# Designing a nanobody against a Mycobacterium kansasii monooxygenase family protein

The target is an antibiotic biosynthesis monooxygenase family protein from Mycobacterium kansasii.

Target sequence: MATLHIEHQISDIDTWLQAFSTFAPARKQAGVSETHVWQPDDDPHYVVIHLRFPTASAVSDFRTFLREHVWSTPEASPALVGTPTALVLNEVGHDSTT

Starting nanobody, numbered sequentially along the chain: QVQLVETGGGLVQAGGSLRLSCAASGNISTILEMGWFRQAPGKQRELVAAIFYNGGTKYADSVKGRFTISRDNTKGSVYLQMNSLKPEDTAVYYCAAVALERGGRFSDYWGRGTQVTVSS

Predicted complex (target, then binder):
């Protein structure tokens, strides 16, 4: 299991959410099992996204697709502001004690 | 497994128009993006236009305002309307698709190309 961490500025959350939803079939096809989207408590023009994939190679492939095809295409990413941060995350620790 | 077939190439005089068509077959529901590339003799292959399944488009600067890409999602077809053609548009035009395969791999598919020749 591996996670794609994405964060970037946005011009408008409603526009961003609509564009994000149009790519839901692609996320499902890529094997994304969990999708989490957050905003900082005091910044409505910023998003943080976590996508959980079955493998690190699937994460890397999806990040490359986003960089080369989606984020480079303004009409496909209409609310994107600036350059996204995109990190391929592998778990190095886990603590499930309750 | 996607197959792409281009049609609509040919000879046209400068200032004329052509419409290229690309028919996709096979696992067309996996296609995320379709587009057109071109390659002139002695030149590198270059992007001309692309369209995402959500309708977003991208154009090379050299064709903006003259070329229009469109898509029929129900048929898995993409079209390139080429207007105000110039001799420098002369090239082999290739249909291309990006597909997301089972298991999360991205695959590129290419057509065999169609010749466009613009005479002065």
């Amino acid at each position: 299991m591996a996670t794609l961490h994405i964060e970037h500025q946005i011009s408008d959350i409603d526009t961003w959410l609509q564009a994000f939803s149009t790519f839901a079939p692609a996320r499902k096809q890529a094997g994304v099992s969990e999708t989490h989207v957050w905003q900082p408590d005091d910044d409505p023009h910023y998003v943080v996204i976590h996508l959980r994939f079955p493998t690190a190679s699937a994460v890397s492939d999806f990040r490359t697709f986003l960089r080369e095809h989606v984020w480079s295409t303004p009409e496909a990413s209409p609310a994107l502001v600036g350059t996204p941060t995109a990190l391929v995350l592998n778990e190095v620790g886990h603590d499930s004690t309750t | 497994q996607v197959q792409l077939v281009e049609t609509g190439g040919g000879l046209v005089q400068a200032g004329g128009s052509l419409r290229l068509s690309c028919a996709a077959s096979g696992n067309i529901s996996t296609i995320l993006e379709m587009g057109w590339f071109r390659q002139a003799p002695g030149k590198q292959r270059e992007l001309v236009a692309a369209i995402f399944y959500n309708g977003g488009t991208k154009y090379a600067d050299s064709v903006k305002g003259r070329f229009t890409i469109s898509r029929d999602n129900t048929k898995g077809s993409v079209y390139l309307q080429m207007n105000s053609l110039k001799p420098e548009d002369t090239a082999v035009y290739y249909c291309a698709a990006v597909a997301l395969e089972r298991g999360g791999r991205f695959s590129d598919y290419w057509g065999r190309g169609t010749q466009v020749t613009v005479s002065s």

Every structure and binding outcome here is a computed prediction, and none has been measured in an experiment.

## Round 1: Y53K

Q: What happens when lysine replaces the binder's tyrosine 53, in CDR2?

A: Y53K is predicted to bind worse. The tyrosine rests against target T22 and F23 and hydrogen-bonds to the T22 backbone, whereas the lysine variant has no reliable pose. A flexible, charged chain probably substitutes poorly for a ring beside F23. The starting sequence remains the working design.

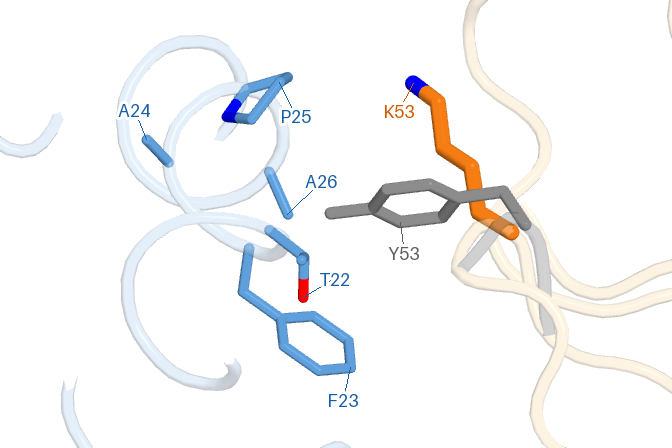
Y53K overlaid on the earlier pose near target T22 and F23, with the old side chain gray, the new one orange and target residues blue. Only one of the repeated predictions is pictured each time, with dashes for its possible hydrogen bonds; a bond that most other predictions lack is treated as absent in the text.

## Round 2: T57H+L100S

Q: How does the binder fare with T57H in CDR2 and L100S in CDR3?

A: The predicted effect is negative. Binder T57 hydrogen-bonds to target E75, while L100 lies against A26, Q29 and A30 and bonds to Q29 through its backbone. With both replaced, the placement becomes uncertain. Either substitution could be responsible, and both are dropped.

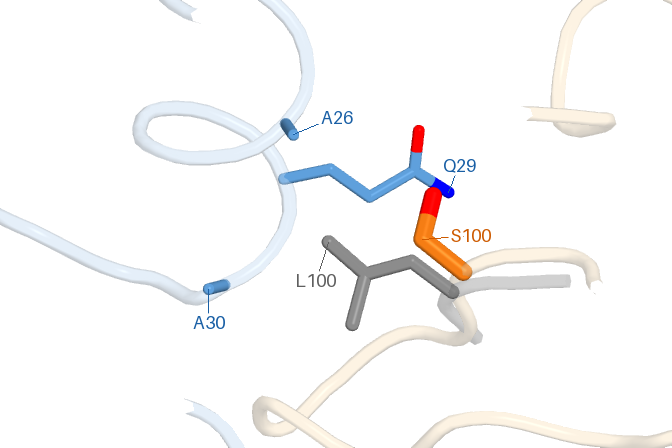
L100S beside target A26, Q29 and A30.

## Round 3: L100S+F106R

Q: What if L100S is paired with F106R, also in CDR3?

A: This pair is expected to reduce affinity. Binder F106 normally sits on target D61, F62 and F65, and the variant cannot be placed with confidence. Turning two hydrophobic side chains polar may cost too much packing, even with an acidic aspartate near the arginine. Neither is kept.

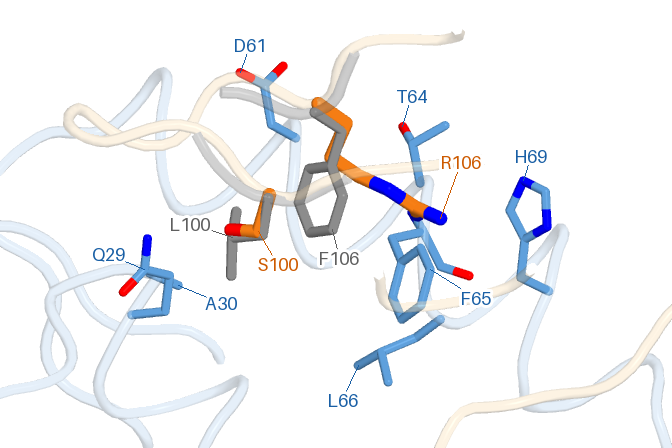
L100S+F106R overlaid on the earlier pose, near target Q29, A30, D61 and F65.

## Round 4: L100A

Q: What does alanine alone do at binder position 100?

A: L100A is computed to be unfavorable, and no dependable pose emerges. Alanine stays nonpolar but has only a methyl group to offer target A26, Q29 and A30, which suggests that leucine's reach matters. The working design is unchanged.

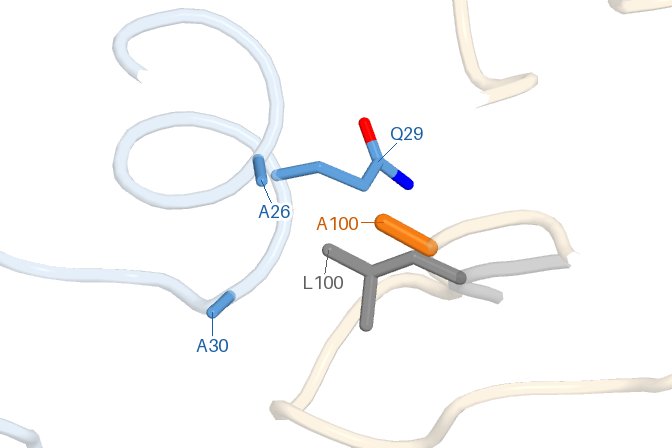
L100A next to target A26, Q29 and A30.

## Round 5: S107G

Q: How does the design respond to S107G in CDR3?

A: S107G is predicted to bind better and enters the working design. Neither serine nor glycine makes lasting contact with the target. Elsewhere, binder F52 leaves target V70, and the L100 backbone loses its bond to Q29. These contacts do not explain the gain, though glycine may let the loop settle differently.

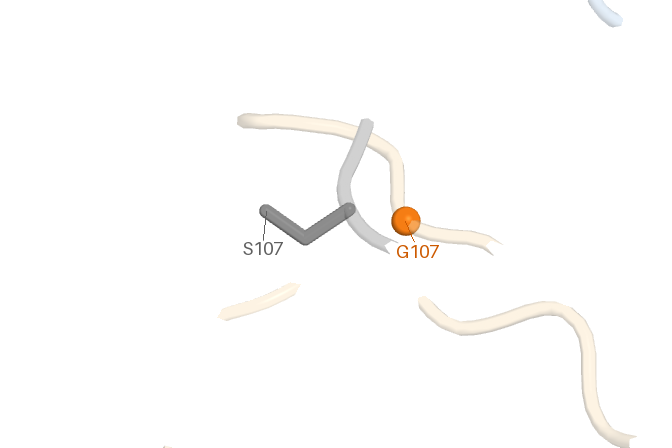
S107G, with no target residue near enough to draw.

## Round 6: L32F

Q: What comes of exchanging leucine 32 in CDR1 for phenylalanine?

A: L32F is expected to hurt badly. The binder's leucine touches target F65, but with phenylalanine the model finds no convincing arrangement. The larger, rigid ring may not fit the interface as it stands, so the leucine stays.

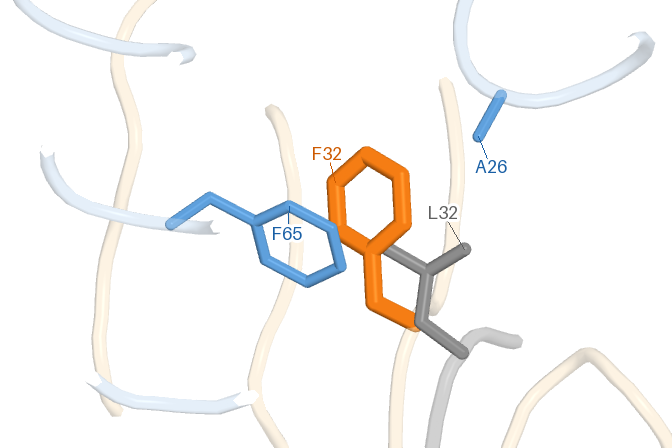
L32F near target A26 and F65.

## Round 7: L100V

Q: How does valine perform at binder position 100?

A: L100V is predicted to bind far worse. Leucine now contacts target Q29 and A30, while the valine variant lacks a trustworthy pose. Valine is shorter and branches closer to the backbone, so, like alanine, it plausibly falls short of the target helix. Leucine is retained.

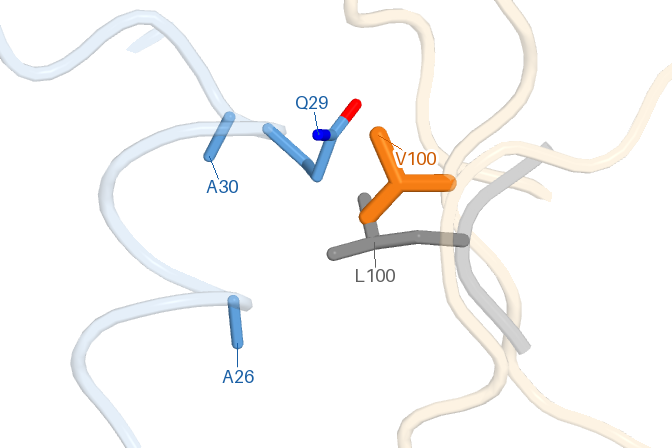
L100V alongside target A26, Q29 and A30.

## Round 8: L32F+F106Y

Q: What happens when L32F comes together with F106Y?

A: The predicted effect is strongly positive, and the pair joins the working design. The pose shifts. Where binder L32 touched only target F65, F32 nestles among F23, F65, H69, V70 and A76. Binder F106 lay on D61, F62 and F65; Y106 lies on F65 and H69 and hydrogen-bonds to E68 and H69.

Binder Y53 also gains target A19, and L100 trades A30 for F62 and F65. Binder E33 loses its bond to H69, and V98 leaves F65. Since L32F alone was unfavorable, the tyrosine may support a pose in which the F32 ring fits. F106Y is not tested alone, so the credit belongs to the pair.

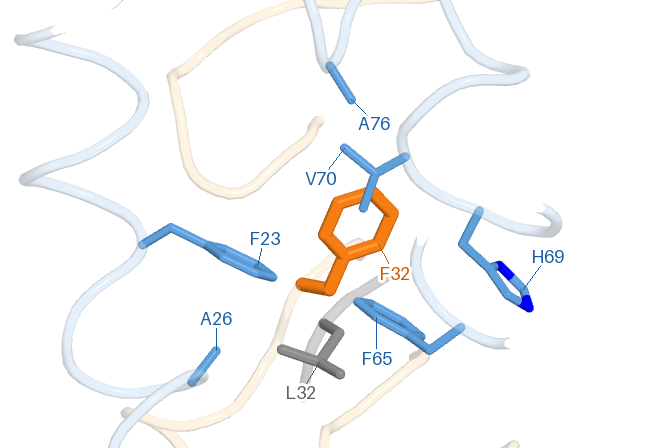
L32F among target F23, A26, F65, H69, V70 and A76.

## Round 9: V98R+Y106F

Q: What follows from V98R in CDR3 plus a return to phenylalanine at 106?

A: The combination is computed to be unfavorable. Binder R98 hydrogen-bonds to target H69, which valine merely touched. F106 keeps F65 but gives up packing on H69 and the bonds to E68 and H69. The missing hydroxyl is a plausible cause, although arginine may contribute. Both are set aside.

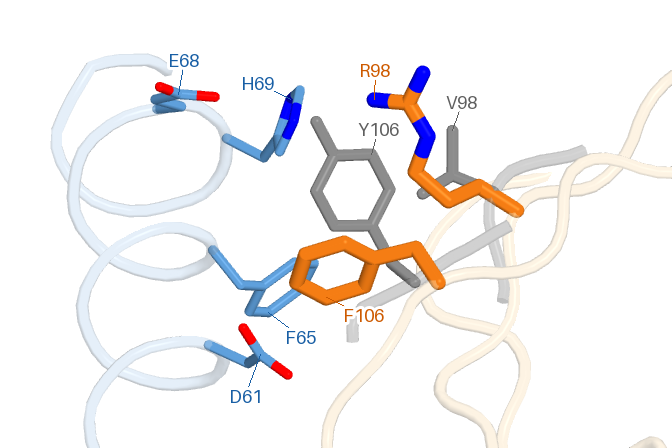
V98R+Y106F near target D61, F65, E68 and H69.

## Round 10: T30S+E101L

Q: What do T30S in CDR1 and E101L in CDR3 do together?

A: Predicted binding is about the same. Binder S30 contacts target Q29 as threonine did, and position 101 only grazes Q29 and A30 with either side chain. Binder L100 picks up F23 while Y53 lets go of A19. Both substituted positions appear peripheral, and the working design stands.

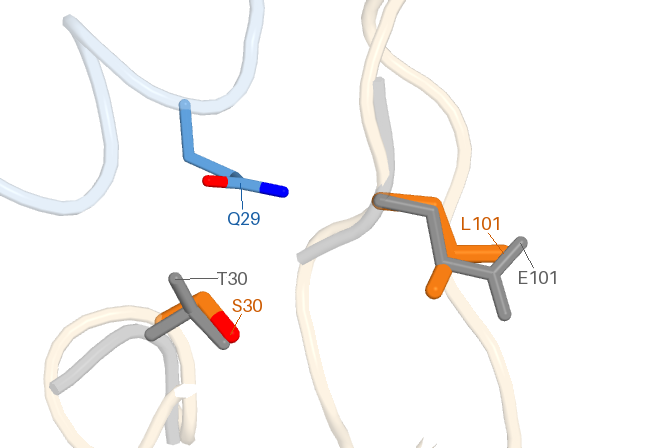
T30S+E101L with target Q29.

## Round 11: Y53F

Q: What is the effect of removing just the hydroxyl from binder Y53?

A: Y53F is expected to reduce affinity sharply. In the current pose, tyrosine packs against target A19, T22, F23 and A76 and hydrogen-bonds to the A76 backbone. Phenylalanine holds only T22 and F23. The hydroxyl seems to anchor the ring across this patch, and tyrosine stays.

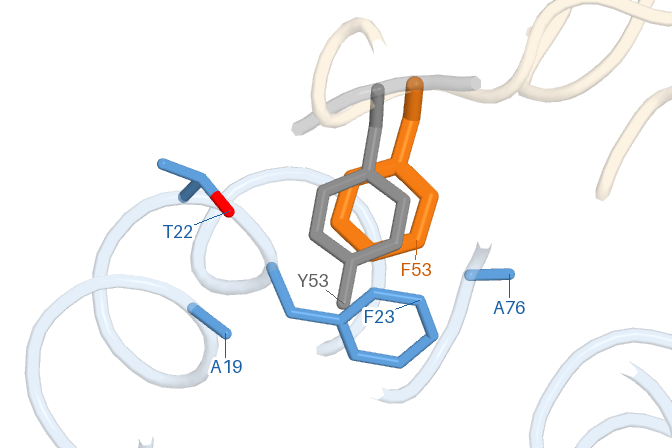
Y53F with target A19, T22, F23 and A76.

## Round 12: F32R+Y106S

Q: How does the binder take arginine at 32 and serine at 106?

A: It is predicted to bind much worse, with no credible pose. Binder F32 occupied the largely nonpolar site around target F23, F65 and V70, where a charge would be costly to bury. Serine is probably too short to reach E68 and H69 as Y106 did. Their separate effects are unknown, and neither carries forward.

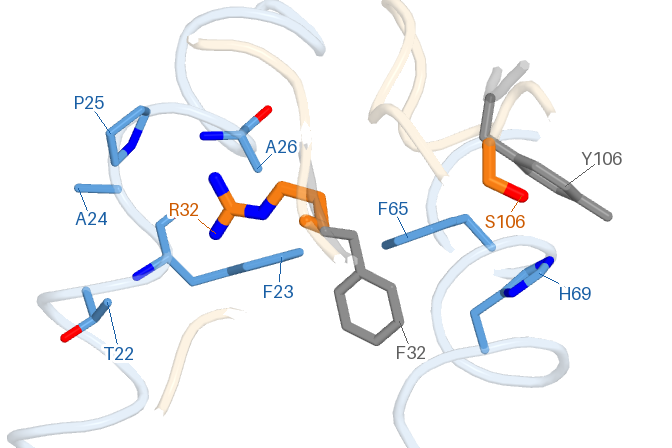
F32R+Y106S overlaid on the earlier pose, near target F23, F65 and H69.

## Round 13: Y53L+L100W

Q: What about leucine at binder position 53 with tryptophan at 100?

A: The predicted effect is strongly negative. L53 retains only target F23, losing A19, T22 and A76, including the backbone bond. W100 keeps leucine's contacts with A26, Q29, F62 and F65 and adds A30.

Elsewhere, binder S29 gains target Q29 and T30 moves from Q29 to P25, while F32 loses A76 and R105 loses D61. Given Y53F, losing the tyrosine could account for the decline, leaving tryptophan's own effect unresolved. The pair is discarded.

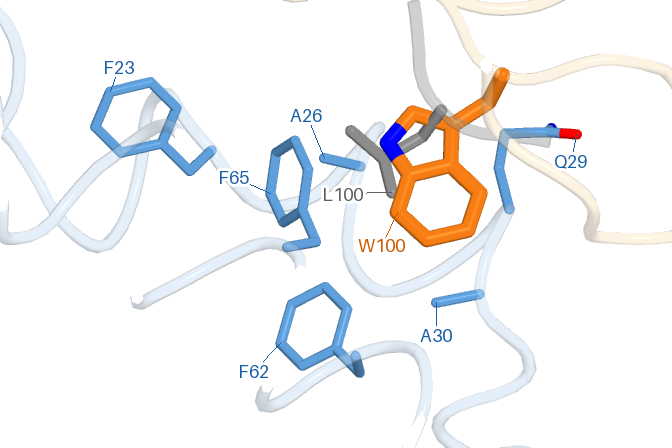
L100W against target F23, A26, Q29, A30, F62 and F65.

## Round 14: Y53K+Y106R

Q: What if both of these binder tyrosines become basic residues?

A: The pair is computed to be highly unfavorable, and its position on the target is unresolved. Arginine might in principle pair with target E68, but the variant loses both the Y53 ring beside F23 and the Y106 ring beside F65 and H69. Charge apparently cannot compensate here. Both tyrosines remain.

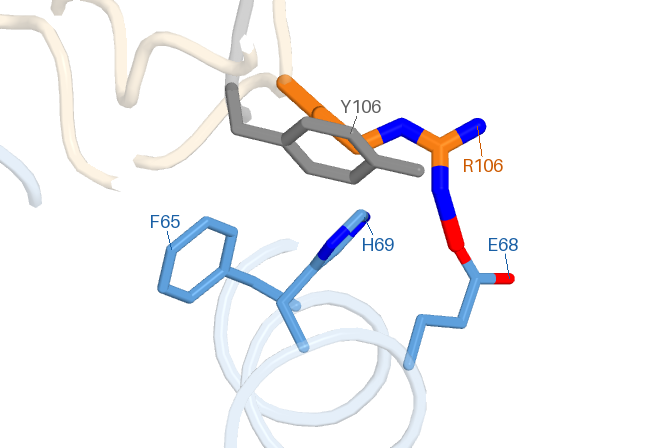
Y106R near target F65, E68 and H69.

## Round 15: G103K

Q: What does lysine do in place of glycine 103 in CDR3?

A: G103K is expected to enhance affinity and is adopted into the working design. The binder's glycine only brushed target Q29, A30, A58 and D61, whereas K103 forms a backbone-to-backbone hydrogen bond with A30. Binder L100 gains F23, though Y106 loses its bond to E68. Because the new bond uses the main chain, the benefit may come from loop shape more than from charge.

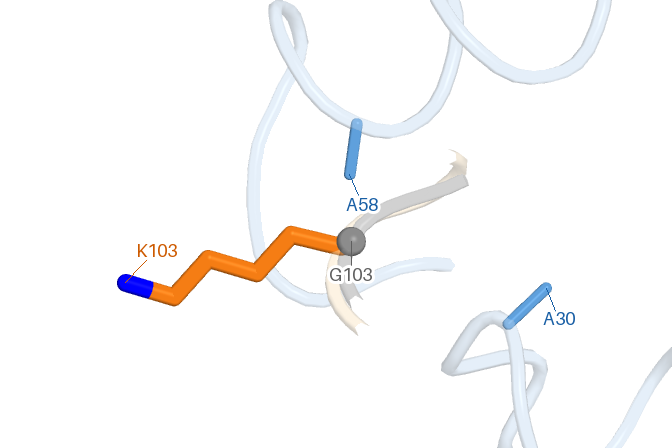
G103K near target A30 and A58.

## Round 16: L100V+E101L

Q: How do L100V and E101L fare in this setting?

A: They are expected to hurt substantially, and the pose becomes doubtful. Binder L100 had spanned target F23, A26, F62 and F65, while E101 scarcely reached Q29 and A30. Valine is the likelier cause, since it was unfavorable alone and E101L belonged to a neutral pair. Neither is taken up.

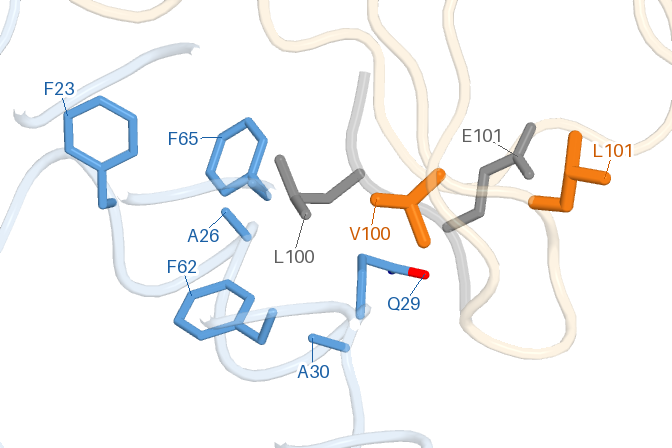
L100V+E101L near target F23, A26, Q29, A30, F62 and F65.

## What this target wants from a binder

The best design carries L32F+G103K+F106Y+S107G. It has a confidently modelled interface and is predicted to bind far better than the start.

Final sequence: QVQLVETGGGLVQAGGSLRLSCAASGNISTIFEMGWFRQAPGKQRELVAAIFYNGGTKYADSVKGRFTISRDNTKGSVYLQMNSLKPEDTAVYYCAAVALERKGRYGDYWGRGTQVTVSS

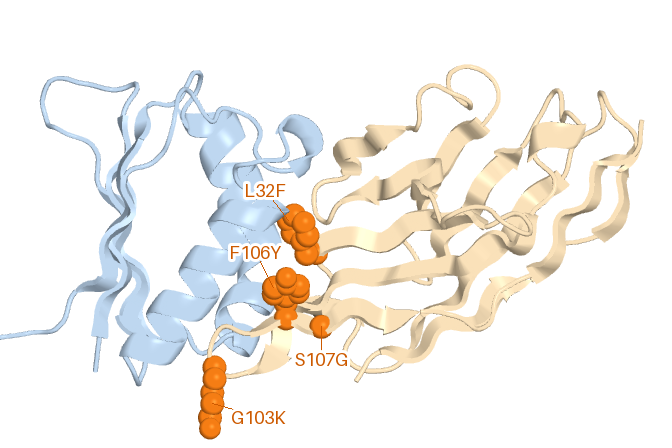
The final complex, with the target pale blue, the binder pale orange and side chains that differ from the start as orange spheres.

The predictions favor aromatic and hydrophobic side chains against the target's helical surface around F23 and F65. At binder position 32 they favor phenylalanine, reaching F23, F65, H69, V70 and A76, when it is paired with tyrosine at 106 against F65 and H69. Position 53 calls for tyrosine, with its ring on A19, T22 and F23 and its bond to the A76 backbone. Position 100 suits leucine, which is long enough to span F23, A26, F62 and F65.

Around this core, the predictions favor lysine at 103 and glycine at 107, possibly for the shape they give CDR3. The backbones of binder K103 and G104 bond to target A30, with G104 also bonding to F62. Binder F52, N54 and K58 cover the edge around target E75.

The predictions argue against shortening L100, removing the Y53 hydroxyl, or introducing F32 without its partner. Every variant with a charged residue at 32, 53 or 106 is also computed to be unfavorable, although only Y53K tests such a change alone.